# Reshaping a nanobody against a B12-binding domain

The starting design was a nanobody that lay against a B12-binding domain-containing protein from the Asgard group, using its framework as well as its three CDR loops.

Target: MLIGTVGGDVHDIGKSLVISLLQGQGYEILDLGSDVPPEEFLGKAKEFDPNIIGISGLMTMSISKMQETVNLLRTENVSSRIIVGGEILSKASCEMIGADDYAKDGWEGVKKINALIKNQRIGVD

Starting nanobody: QVQLQESGGGLVQPGGSLRLSCAASGDISNVLLMGWYRQAPGHQRELVAVKVLGYPIYYTESVKGRFTISRDNARKMVYLQMNSLKPEDTAVYYCNAVTEYYRGGRSFTNAYWGQGTQVTVSS

Predicted complex (target, then binder):
């Protein structure tokens, strides 16, 4: 899994929980850190070929950065499942961003990513 | 680097109690969260309880009211008090810590795990 935050420095508890869960299950996690531009998500996605990409953001302006990132990944035919995370998200903003799913907090994010991993375990290489 | 060491696991009858301890050592500056996970045979590792910087303690629903996480910052210790134990609580319990570090003006996350301690609840 590839994960990063599209905003400046904040304590990203949701990202931290996701990292803990997936490392505990034996998955490889690449944390891109904070303030990650779209091009870095793309470059690392092509390098690591992750099954899931997590994009975290805490501010309203993070929605436009998430959308820019998802648009670039889709245009470049990255096949990864994309989940966006942030308290400001809704179903409507997730659809506008073009992500596969969203979570408003890290607890919801852990649950949804765990469900995505379970759905992929049976036939995904 | 952070090192975690669990202790306090064992065999207990249903309804019994155990207290798990987790000793942290190394560079634990900027800890974002510390918590407990568990893994039963044939299951994925699941979150049990976590104490998050600046947030209320979270417990998974199946342990609410029975388990209590606590922290001794001076001794770098985290505890899990487990009461009213049930057979379904049987698992290897892992201590976890997540730290934040900065490089080039960006923040990054490291997660650390202990080796686990077995808890067995059976008649």
């Amino acid at each position: 899994m590839l994960i990063g935050t599209v905003g400046g420095d904040v304590h990203d508890i949701g990202k931290s929980l996701v990292i803990s869960l997936l490392q505990g299950q034996g998955y490889e996690i690449l944390d891109l850190g904070s303030d990650v531009p779209p091009e870095e998500f793309l470059g690392k996605a092509k390098e690591f070929d992750p099954n899931i990409i997590g994009i975290s953001g805490l501010m309203t302006m993070s929605i436009s950065k998430m959308q820019e990132t998802v648009n670039l990944l889709r245009t470049e035919n990255v096949s990864s499942r994309i989940i966006v995370g942030g308290e400001i998200l809704s179903k409507a903003s997730c659809e506008m961003i073009g992500a596969d799913d969203y979570a408003k907090d890290g607890w919801e994010g852990v649950k949804k990513i765990n469900a995505l991993i379970k759905n992929q375990r049976i036939g995904v290489d | 680097q952070v090192q975690l060491q669990e202790s306090g696991g064992g065999l207990v009858q249903p309804g019994g109690s155990l207290r798990l301890s987790c000793a942290a050592s190394g560079d634990i500056s900027n800890v974002l969260l510390m918590g407990w996970y568990r893994q039963a045979p044939g299951h994925q590792r699941e979150l049990v309880a976590v104490k998050v910087l600046g947030y209320p303690i979270y417990y998974t629903e199946s342990v609410k009211g029975r388990f209590t996480i606590s922290r001794d910052n001076a001794r770098k210790m985290v505890y899990l008090q487990m009461n009213s134990l049930k057979p379904e609580d049987t698992a290897v319990y892992y201590c976890n810590a997540v730290t934040e570090y900065y490089r080039g003006g960006r923040s990054f996350t490291n997660a650390y795990w202990g080796q686990g301690t077995q808890v067995t609840v059976s008649s």

Numbering ran sequentially along each chain, with no antibody scheme. The binder's framework covered a target helix around L21 and G24, CDR1 touched target H11 and L17, and CDR2 leaned on target I13 and W107. CDR3 reached across the helix to the target's strand and loop from D31 to S34, and on to target E40.

All the structures and changes in binding described here were computed, and none was measured.

## Trial 1

The first swaps were Y to R at position 102 and S to Y at position 107. Binder Y102 had grazed target H11, while S107 had hydrogen-bonded to target S34 through backbone and side chain.

The design ranked lower than the start, which remained the current lead. No reliable bound arrangement emerged, so any explanation was tentative, but a bulky tyrosine may not have fitted where the two backbones met.

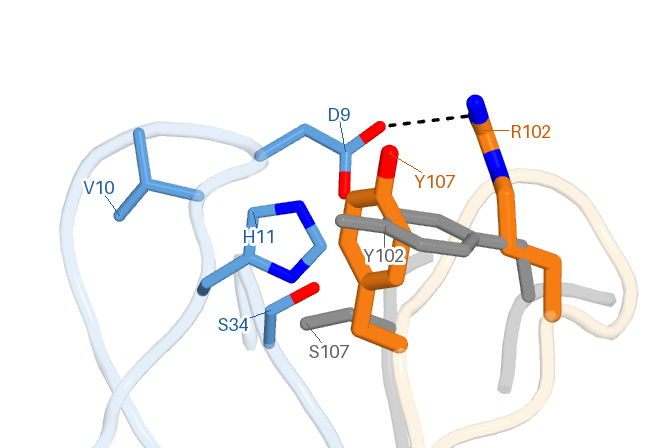
The swaps S to Y at position 107 and Y to R at position 102 near target H11 and S34, with old side chains gray, new ones orange and target residues blue. Each close-up shows one of several predicted models, with close polar atoms joined by dashes; the text goes by what most predictions agree on, which may be fewer bonds.

## Trial 2

Next came Y to H at position 58 and N to G at position 110. Y58 had rested against target W107, and N110 had no lasting partner.

Predicted affinity increased, and this became the current lead. H58 still lay against the tryptophan, and G110 made no steady contact. Elsewhere, binder L32 reached target S16, and L33 and Y37 engaged target S20. The smaller ring or a more flexible CDR3 may have let the binder settle better, but the two effects could not be separated.

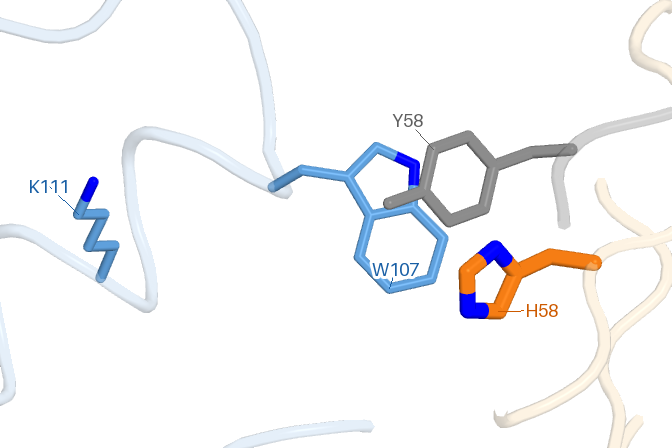
Y to H at position 58, beside target W107 and K111.

## Trial 3

This trial combined Y to Q at position 55, Y to R at position 102 and A to V at position 111. Y55 had touched target I13, Y102 had touched target V10, and A111 had only brushed target I19 and Q23.

The modelled interaction got stronger, and all three swaps were carried forward. V111 now sat against target S20 and Q23, whereas Q55 only skimmed target I13 and R102 had no steady partner. Valine plausibly filled space that alanine left open beside the helix, although it was not tested alone.

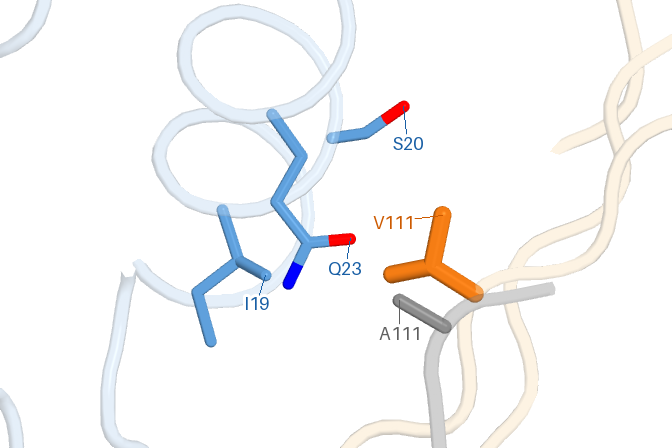
A to V at position 111, with target I19, S20 and Q23.

## Trial 4

The swaps were L to E at position 32, V to T at position 52 and V to L at position 98. Binder L32 had contacted target H11, V52 had grazed target I13, and V98 had met target S16.

Together they were expected to hurt, and were dropped. E32 hydrogen-bonded to target H11, but binder E100 lost its own bond to that histidine. T52 had no steady contact, and L98 spread over target S16, L17 and S20. The two glutamates may have competed for one partner.

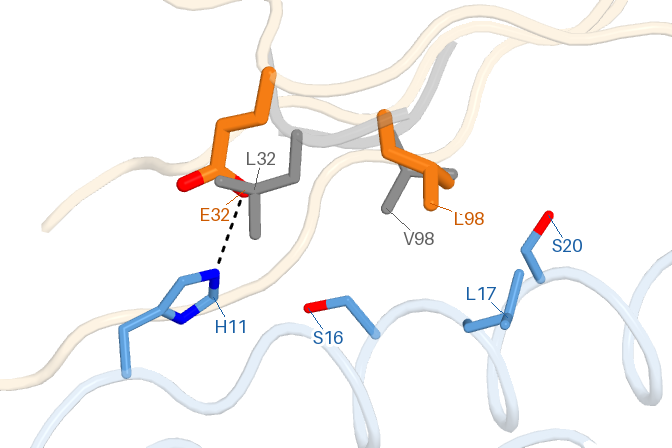
V to L at position 98 and L to E at position 32, facing target H11, S16, L17 and S20.

## Trial 5

Here the binder received N to H at position 96 and F to H at position 108. N96 had hydrogen-bonded to target S20, and F108 had covered target L32 and G33.

Predicted affinity decreased, so the current lead stood. H96 kept the bond to target S20, but H108 hardly reached the phenylalanine's old partners. A smaller, more polar ring probably covered that patch less well.

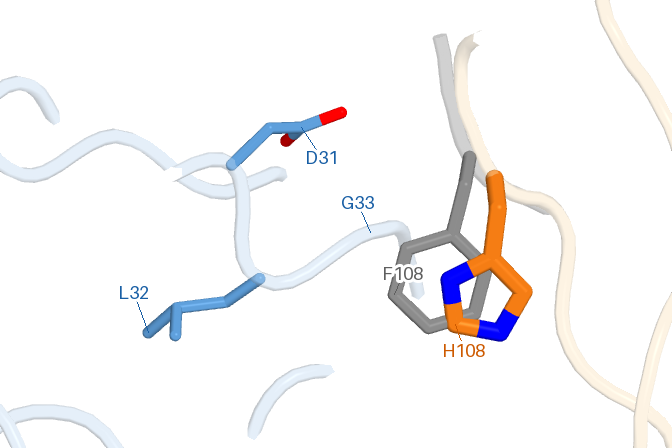
F to H at position 108, over target D31, L32 and G33.

## Trial 6

Three CDR3 swaps followed: R to L at position 106, S to A at position 107 and V to Y at position 111. R106 had formed a salt bridge with target E40, S107 had paired with the backbone of target S34, and V111 had contacted target S20 and Q23.

This design ranked far lower and was discarded. Y111 hydrogen-bonded to target S16 and D31, but L106 and A107 made no steady contacts, and F108 left its patch. Losing the charge pair, wedging in a large ring, or both may have lifted this stretch of CDR3 away.

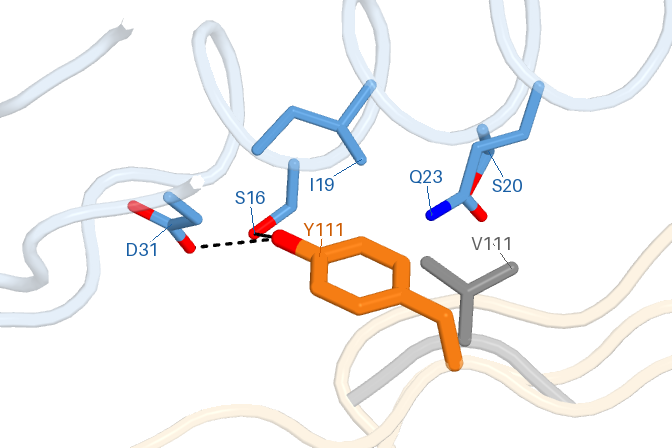
V to Y at position 111, among target S16, I19, Q23 and D31.

## Trial 7

This set comprised L to N at position 33, H to Y at position 58 and F to Y at position 108. L33 had rested on target L17, H58 on target W107, and F108 on target L32 and G33.

The combination was predicted to diminish binding and was not kept. Both tyrosines retained the old contacts, but N33 only skimmed the helix, and N96 lost its bond to target S20. Putting a polar amide opposite a leucine was one likely cost.

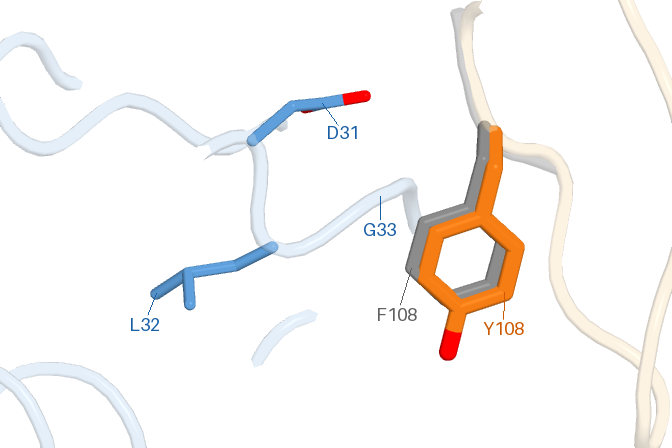
F to Y at position 108, next to target D31, L32 and G33.

## Trial 8

The next pair was L to I at position 33 and R to Y at position 106. L33 had touched target L17, while R106 had lain against target S34 and paired with target E40.

The modelled interaction got much weaker, leaving the current lead in place. I33 touched target S16 and L17, and Y106 met target D35, with the salt bridge gone. Binder Y37 and N96 also lost hydrogen bonds to target S20. The missing positive charge seemed the likeliest cause in such an acidic neighbourhood.

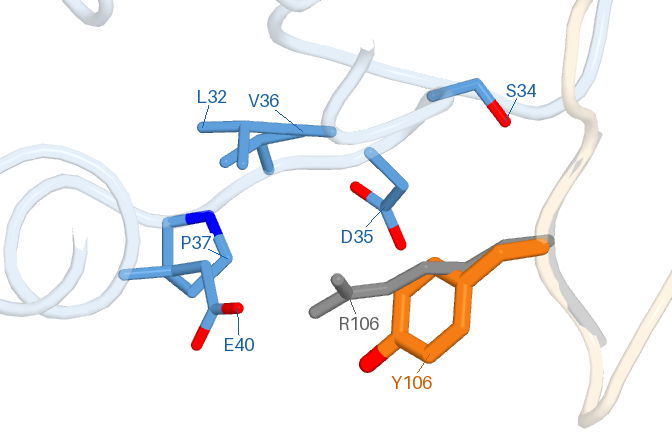
R to Y at position 106, near target S34, D35 and E40.

## Trial 9

This trial made the swaps V to Y at position 98, F to Y at position 108 and T to I at position 109. V98 had contacted target S16, and F108 target L32 and G33. T109 had nestled against target S16 and I19, its backbone bonded to target D31.

Predicted affinity decreased sharply, and none was retained. The binder could not be placed with confidence, so no contacts explained the result. Crowding against the helix was one possibility.

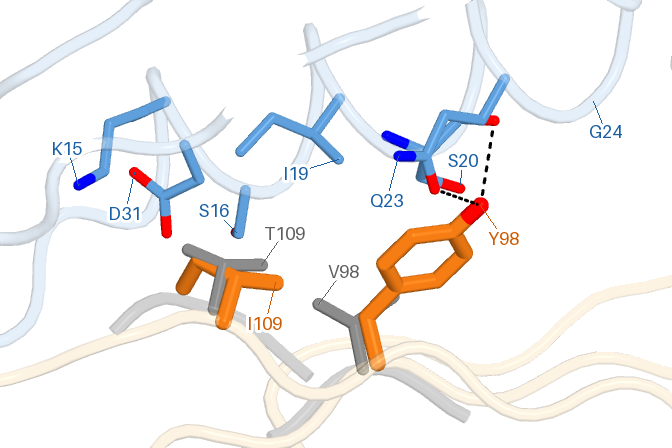
T to I at position 109 and V to Y at position 98, with target S16, I19, S20 and D31.

## Trial 10

CDR1 took three swaps: I to L at position 28, N to G at position 30 and L to I at position 33. Of the old residues, only L33 had a steady partner, target L17.

The design ranked higher and became the current lead. I33 touched target S16 as well as L17, while L28 and G30 stayed off the interface. V98 gained contact with target S20, and R106 bonded to the backbone of target D35. A reshaped CDR1 may have adjusted the overall fit.

As in trial 8, which also carried I33, binder Y37 and N96 lost their bonds to target S20. That pointed to the arginine swap as the earlier problem.

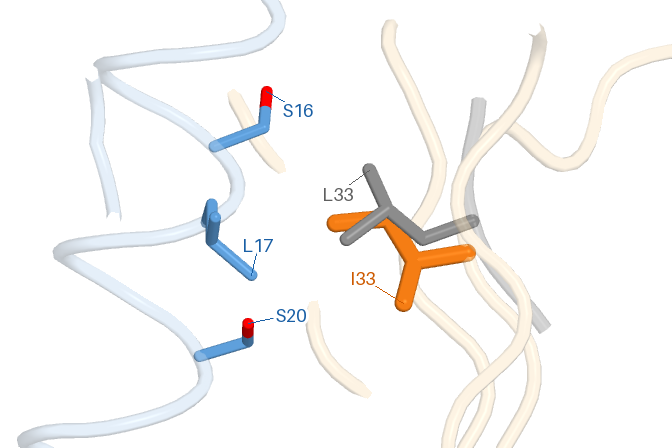
L to I at position 33, against target S16, L17 and S20.

## Trial 11

Two side chains were shortened, by Q to G at position 55 and V to A at position 111. In the current lead, Q55 had hydrogen-bonded to target W107, and V111 had touched target S20 and Q23.

These swaps were expected to hurt and were set aside. G55 had no stable contact, and A111 kept target S20 but lost Q23. Both residues were probably too short to do their predecessors' work.

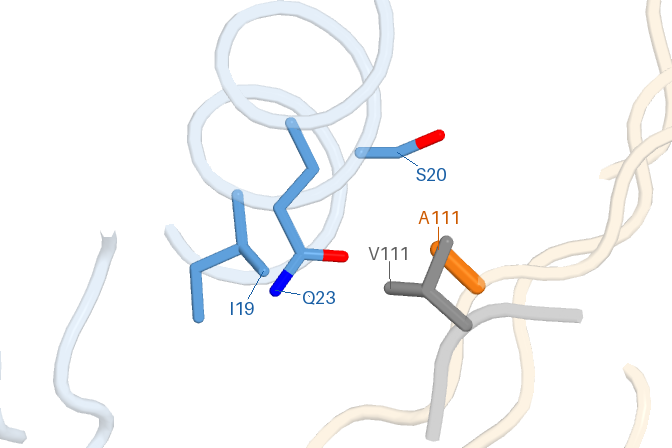
V to A at position 111, beside target I19, S20 and Q23.

## Trial 12

Then came Q to L at position 55 and E to L at position 100. Q55 had bonded to target W107, and E100 to target H11 and the backbone of target D12.

The modelled interaction got weaker, and the current lead was unchanged. L55 found no steady partner, and L100 touched target H11 without the hydrogen bonds. Leucine's side chain could not replace those polar links, which likely accounted for the drop.

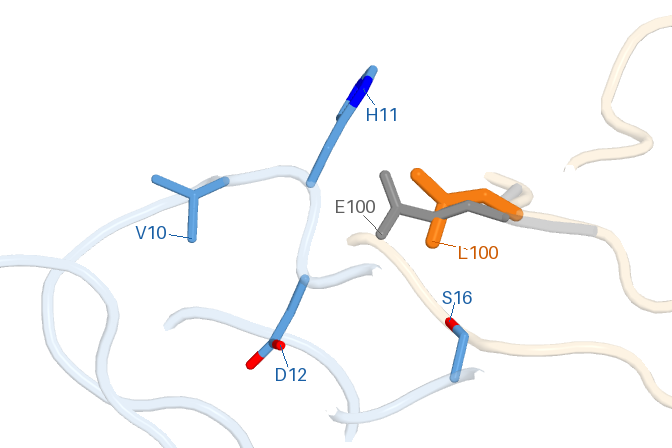
E to L at position 100, near target V10, H11, D12 and S16.

## Trial 13

Three starting residues returned, through L to I at position 28, Q to Y at position 55 and H to Y at position 58. L28 had no regular contact, while Q55 and H58 had both engaged target W107.

The variant ranked lower and was not pursued. I28 stayed clear of the target and Y58 still met the tryptophan, but Y55 only brushed target I13. Losing the glutamine's hydrogen bond, as in the previous two trials, was a plausible reason.

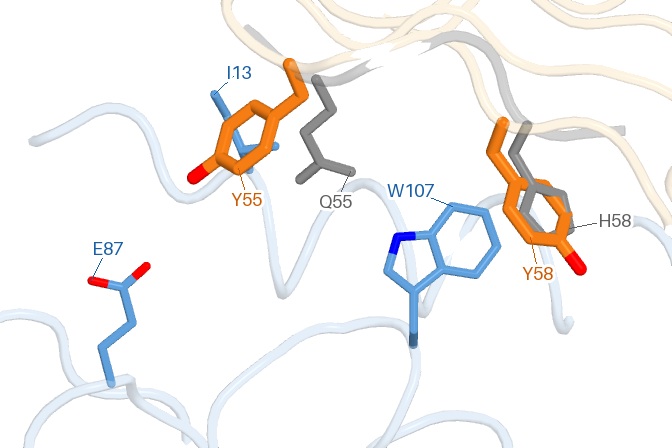
Q to Y at position 55 and H to Y at position 58, around target I13, E87 and W107.

## Trial 14

The swaps here were E to V at position 100 and F to L at position 108. E100 had bonded to target H11 and D12, and F108 had covered target L32 and G33.

They were predicted to diminish binding, and neither was kept. V100 touched target H11 without hydrogen bonding, and L108 shifted to target D31 and G33. The result again suggested a need for glutamate's oxygens, though the missing aromatic ring could also have mattered.

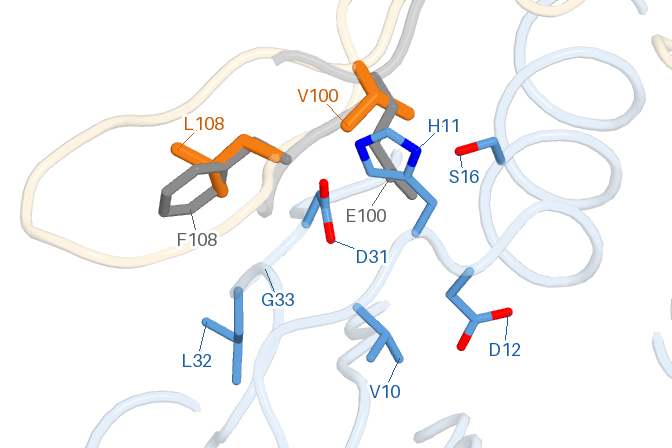
E to V at position 100 and F to L at position 108, with target H11, D12, D31, L32 and G33.

## Trial 15

This trial paired L to Q at position 32 with S to T at position 107. Binder L32 had leaned on target H11, and the backbone of S107 had bonded to target S34.

Predicted affinity stayed about the same, so the current lead remained. Q32 hydrogen-bonded to target S16. T107 preserved the backbone pairing and added a bond to target D9, while R106 lost its link to target D35. The new bonds may only have repaid the lost contacts and the cost of displacing water.

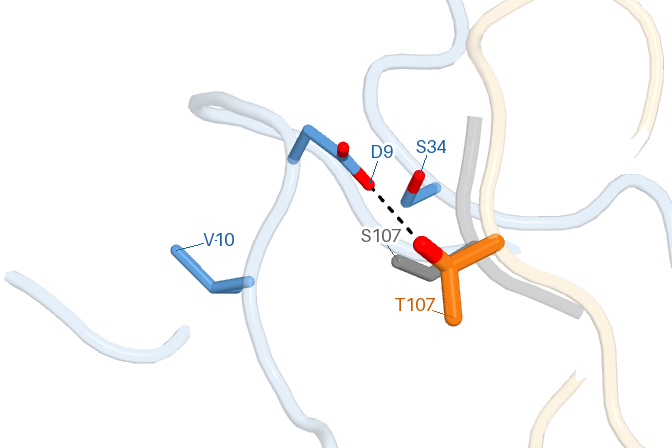
S to T at position 107, near target D9, V10 and S34.

## Trial 16

Three neighbours changed: S to H at position 107, F to N at position 108 and T to P at position 109. The old segment had run along the target from D31 to S34, with T109 also contacting target S16 and I19.

The design ranked far lower and was rejected. It gave no dependable complex to inspect. Proline lacks a backbone NH and restricts the chain, so it may have disrupted the pairing, although either other swap could have contributed.

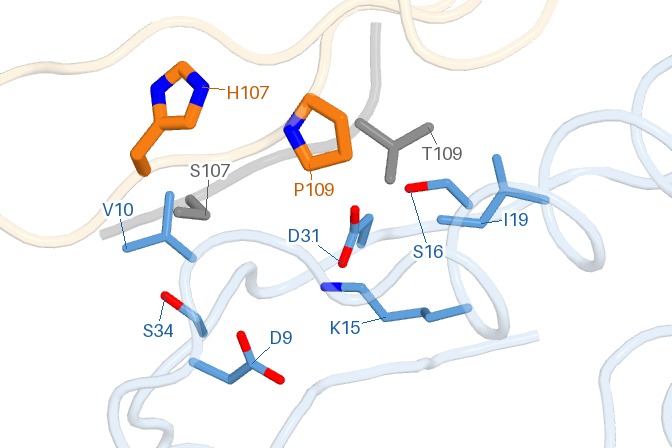
S to H at position 107 and T to P at position 109, alongside target S16, I19, D31 and S34.

## Trial 17

The swaps were L to V at position 32 and V to A at position 50. Binder L32 had touched target H11, and V50 had pressed against target W107.

The pair was predicted to boost binding and entered the current lead. V32 moved to target I13, and A50 only grazed the tryptophan. E100 gained a hydrogen bond to target S16 and T109 to target K15, though R106 lost its bond to target D35. Smaller side chains may have let CDR3 seat differently, but neither swap could take the credit alone.

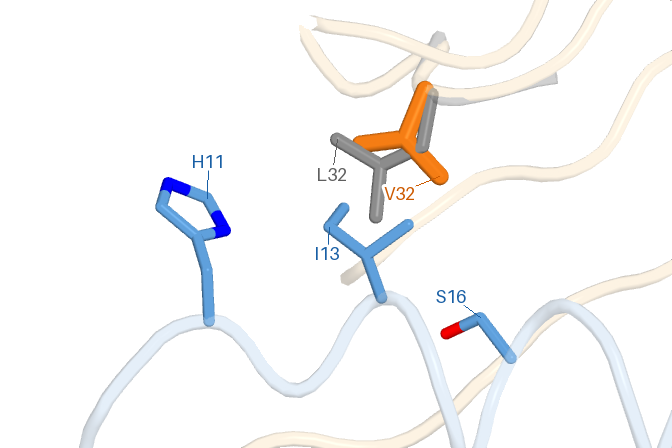
L to V at position 32, facing target H11, I13 and S16.

## Trial 18

This trial joined V to I at position 98 with F to Y at position 108. V98 had contacted target S20, and F108 target L32 and G33.

Predicted affinity decreased greatly, and both were dropped. I98 touched target S16 and S20, and Y108 kept the phenylalanine's partners, so local contacts did not explain the fall. Farther away, L47 lost target L21 and Q55 lost its bond to target W107, hinting that extra bulk had shifted the binder.

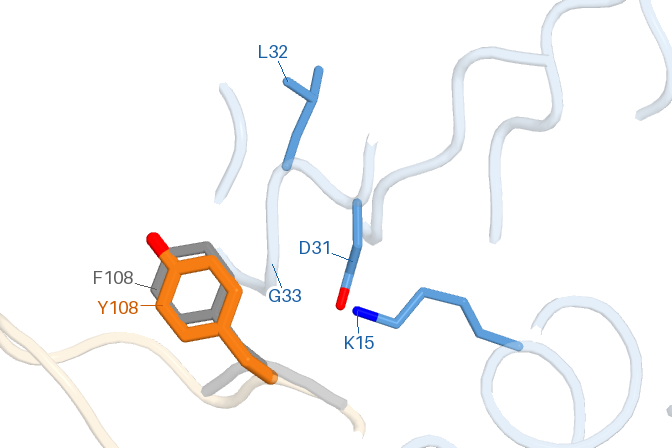
F to Y at position 108, with target K15, D31, L32 and G33.

## The overall best design and its lessons

The best design came from trial 17. It ranked far higher than the start and had a confidently predicted interface. Its retained swaps gave it L28, G30, V32, I33, A50, Q55, H58, R102, G110 and V111.

Final nanobody: QVQLQESGGGLVQPGGSLRLSCAASGDLSGVVIMGWYRQAPGHQRELVAAKVLGQPIHYTESVKGRFTISRDNARKMVYLQMNSLKPEDTAVYYCNAVTEYRRGGRSFTGVYWGQGTQVTVSS

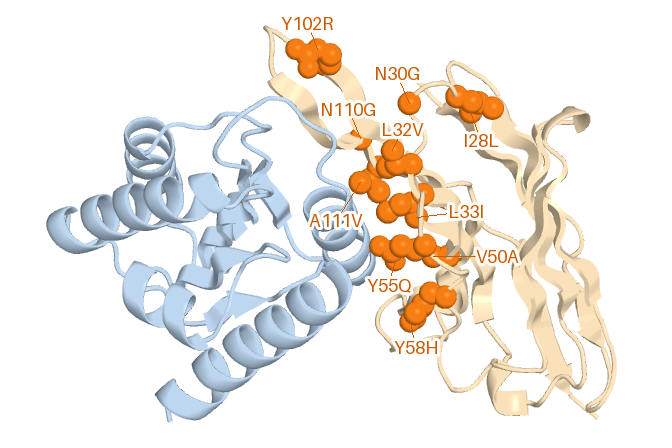
The whole final complex, with the target pale blue, the binder pale orange and side chains that differ from the start as orange spheres.

Because swaps always came in groups, preferences at single positions remained inferences. In CDR3, the predictions favored arginine at 106 opposite target E40, serine or threonine at 107 for backbone pairing with target S34, phenylalanine at 108 over target L32 and G33, and threonine at 109 between helix and strand. They also favored glutamate at 100 for hydrogen bonds around target H11. Nearby, binder R102 ended up in a salt bridge with target D9.

Along the target helix, the predictions favored compact hydrophobic residues, with valine at binder positions 32, 98 and 111 and isoleucine at 33. The unchanged framework residues Y37, Q44, R45, L47 and W113 covered the helix's far end. Around target W107, the preferred pairing was a hydrogen-bonding glutamine at 55 and a histidine ring at 58.

The predictions went against designs that removed the charge at binder position 106, made 100 hydrophobic, enlarged 98, placed a ring at 107 or replaced F108. Overall, they favored keeping CDR3's polar anchors and backbone pairing intact while adjusting the fit around them.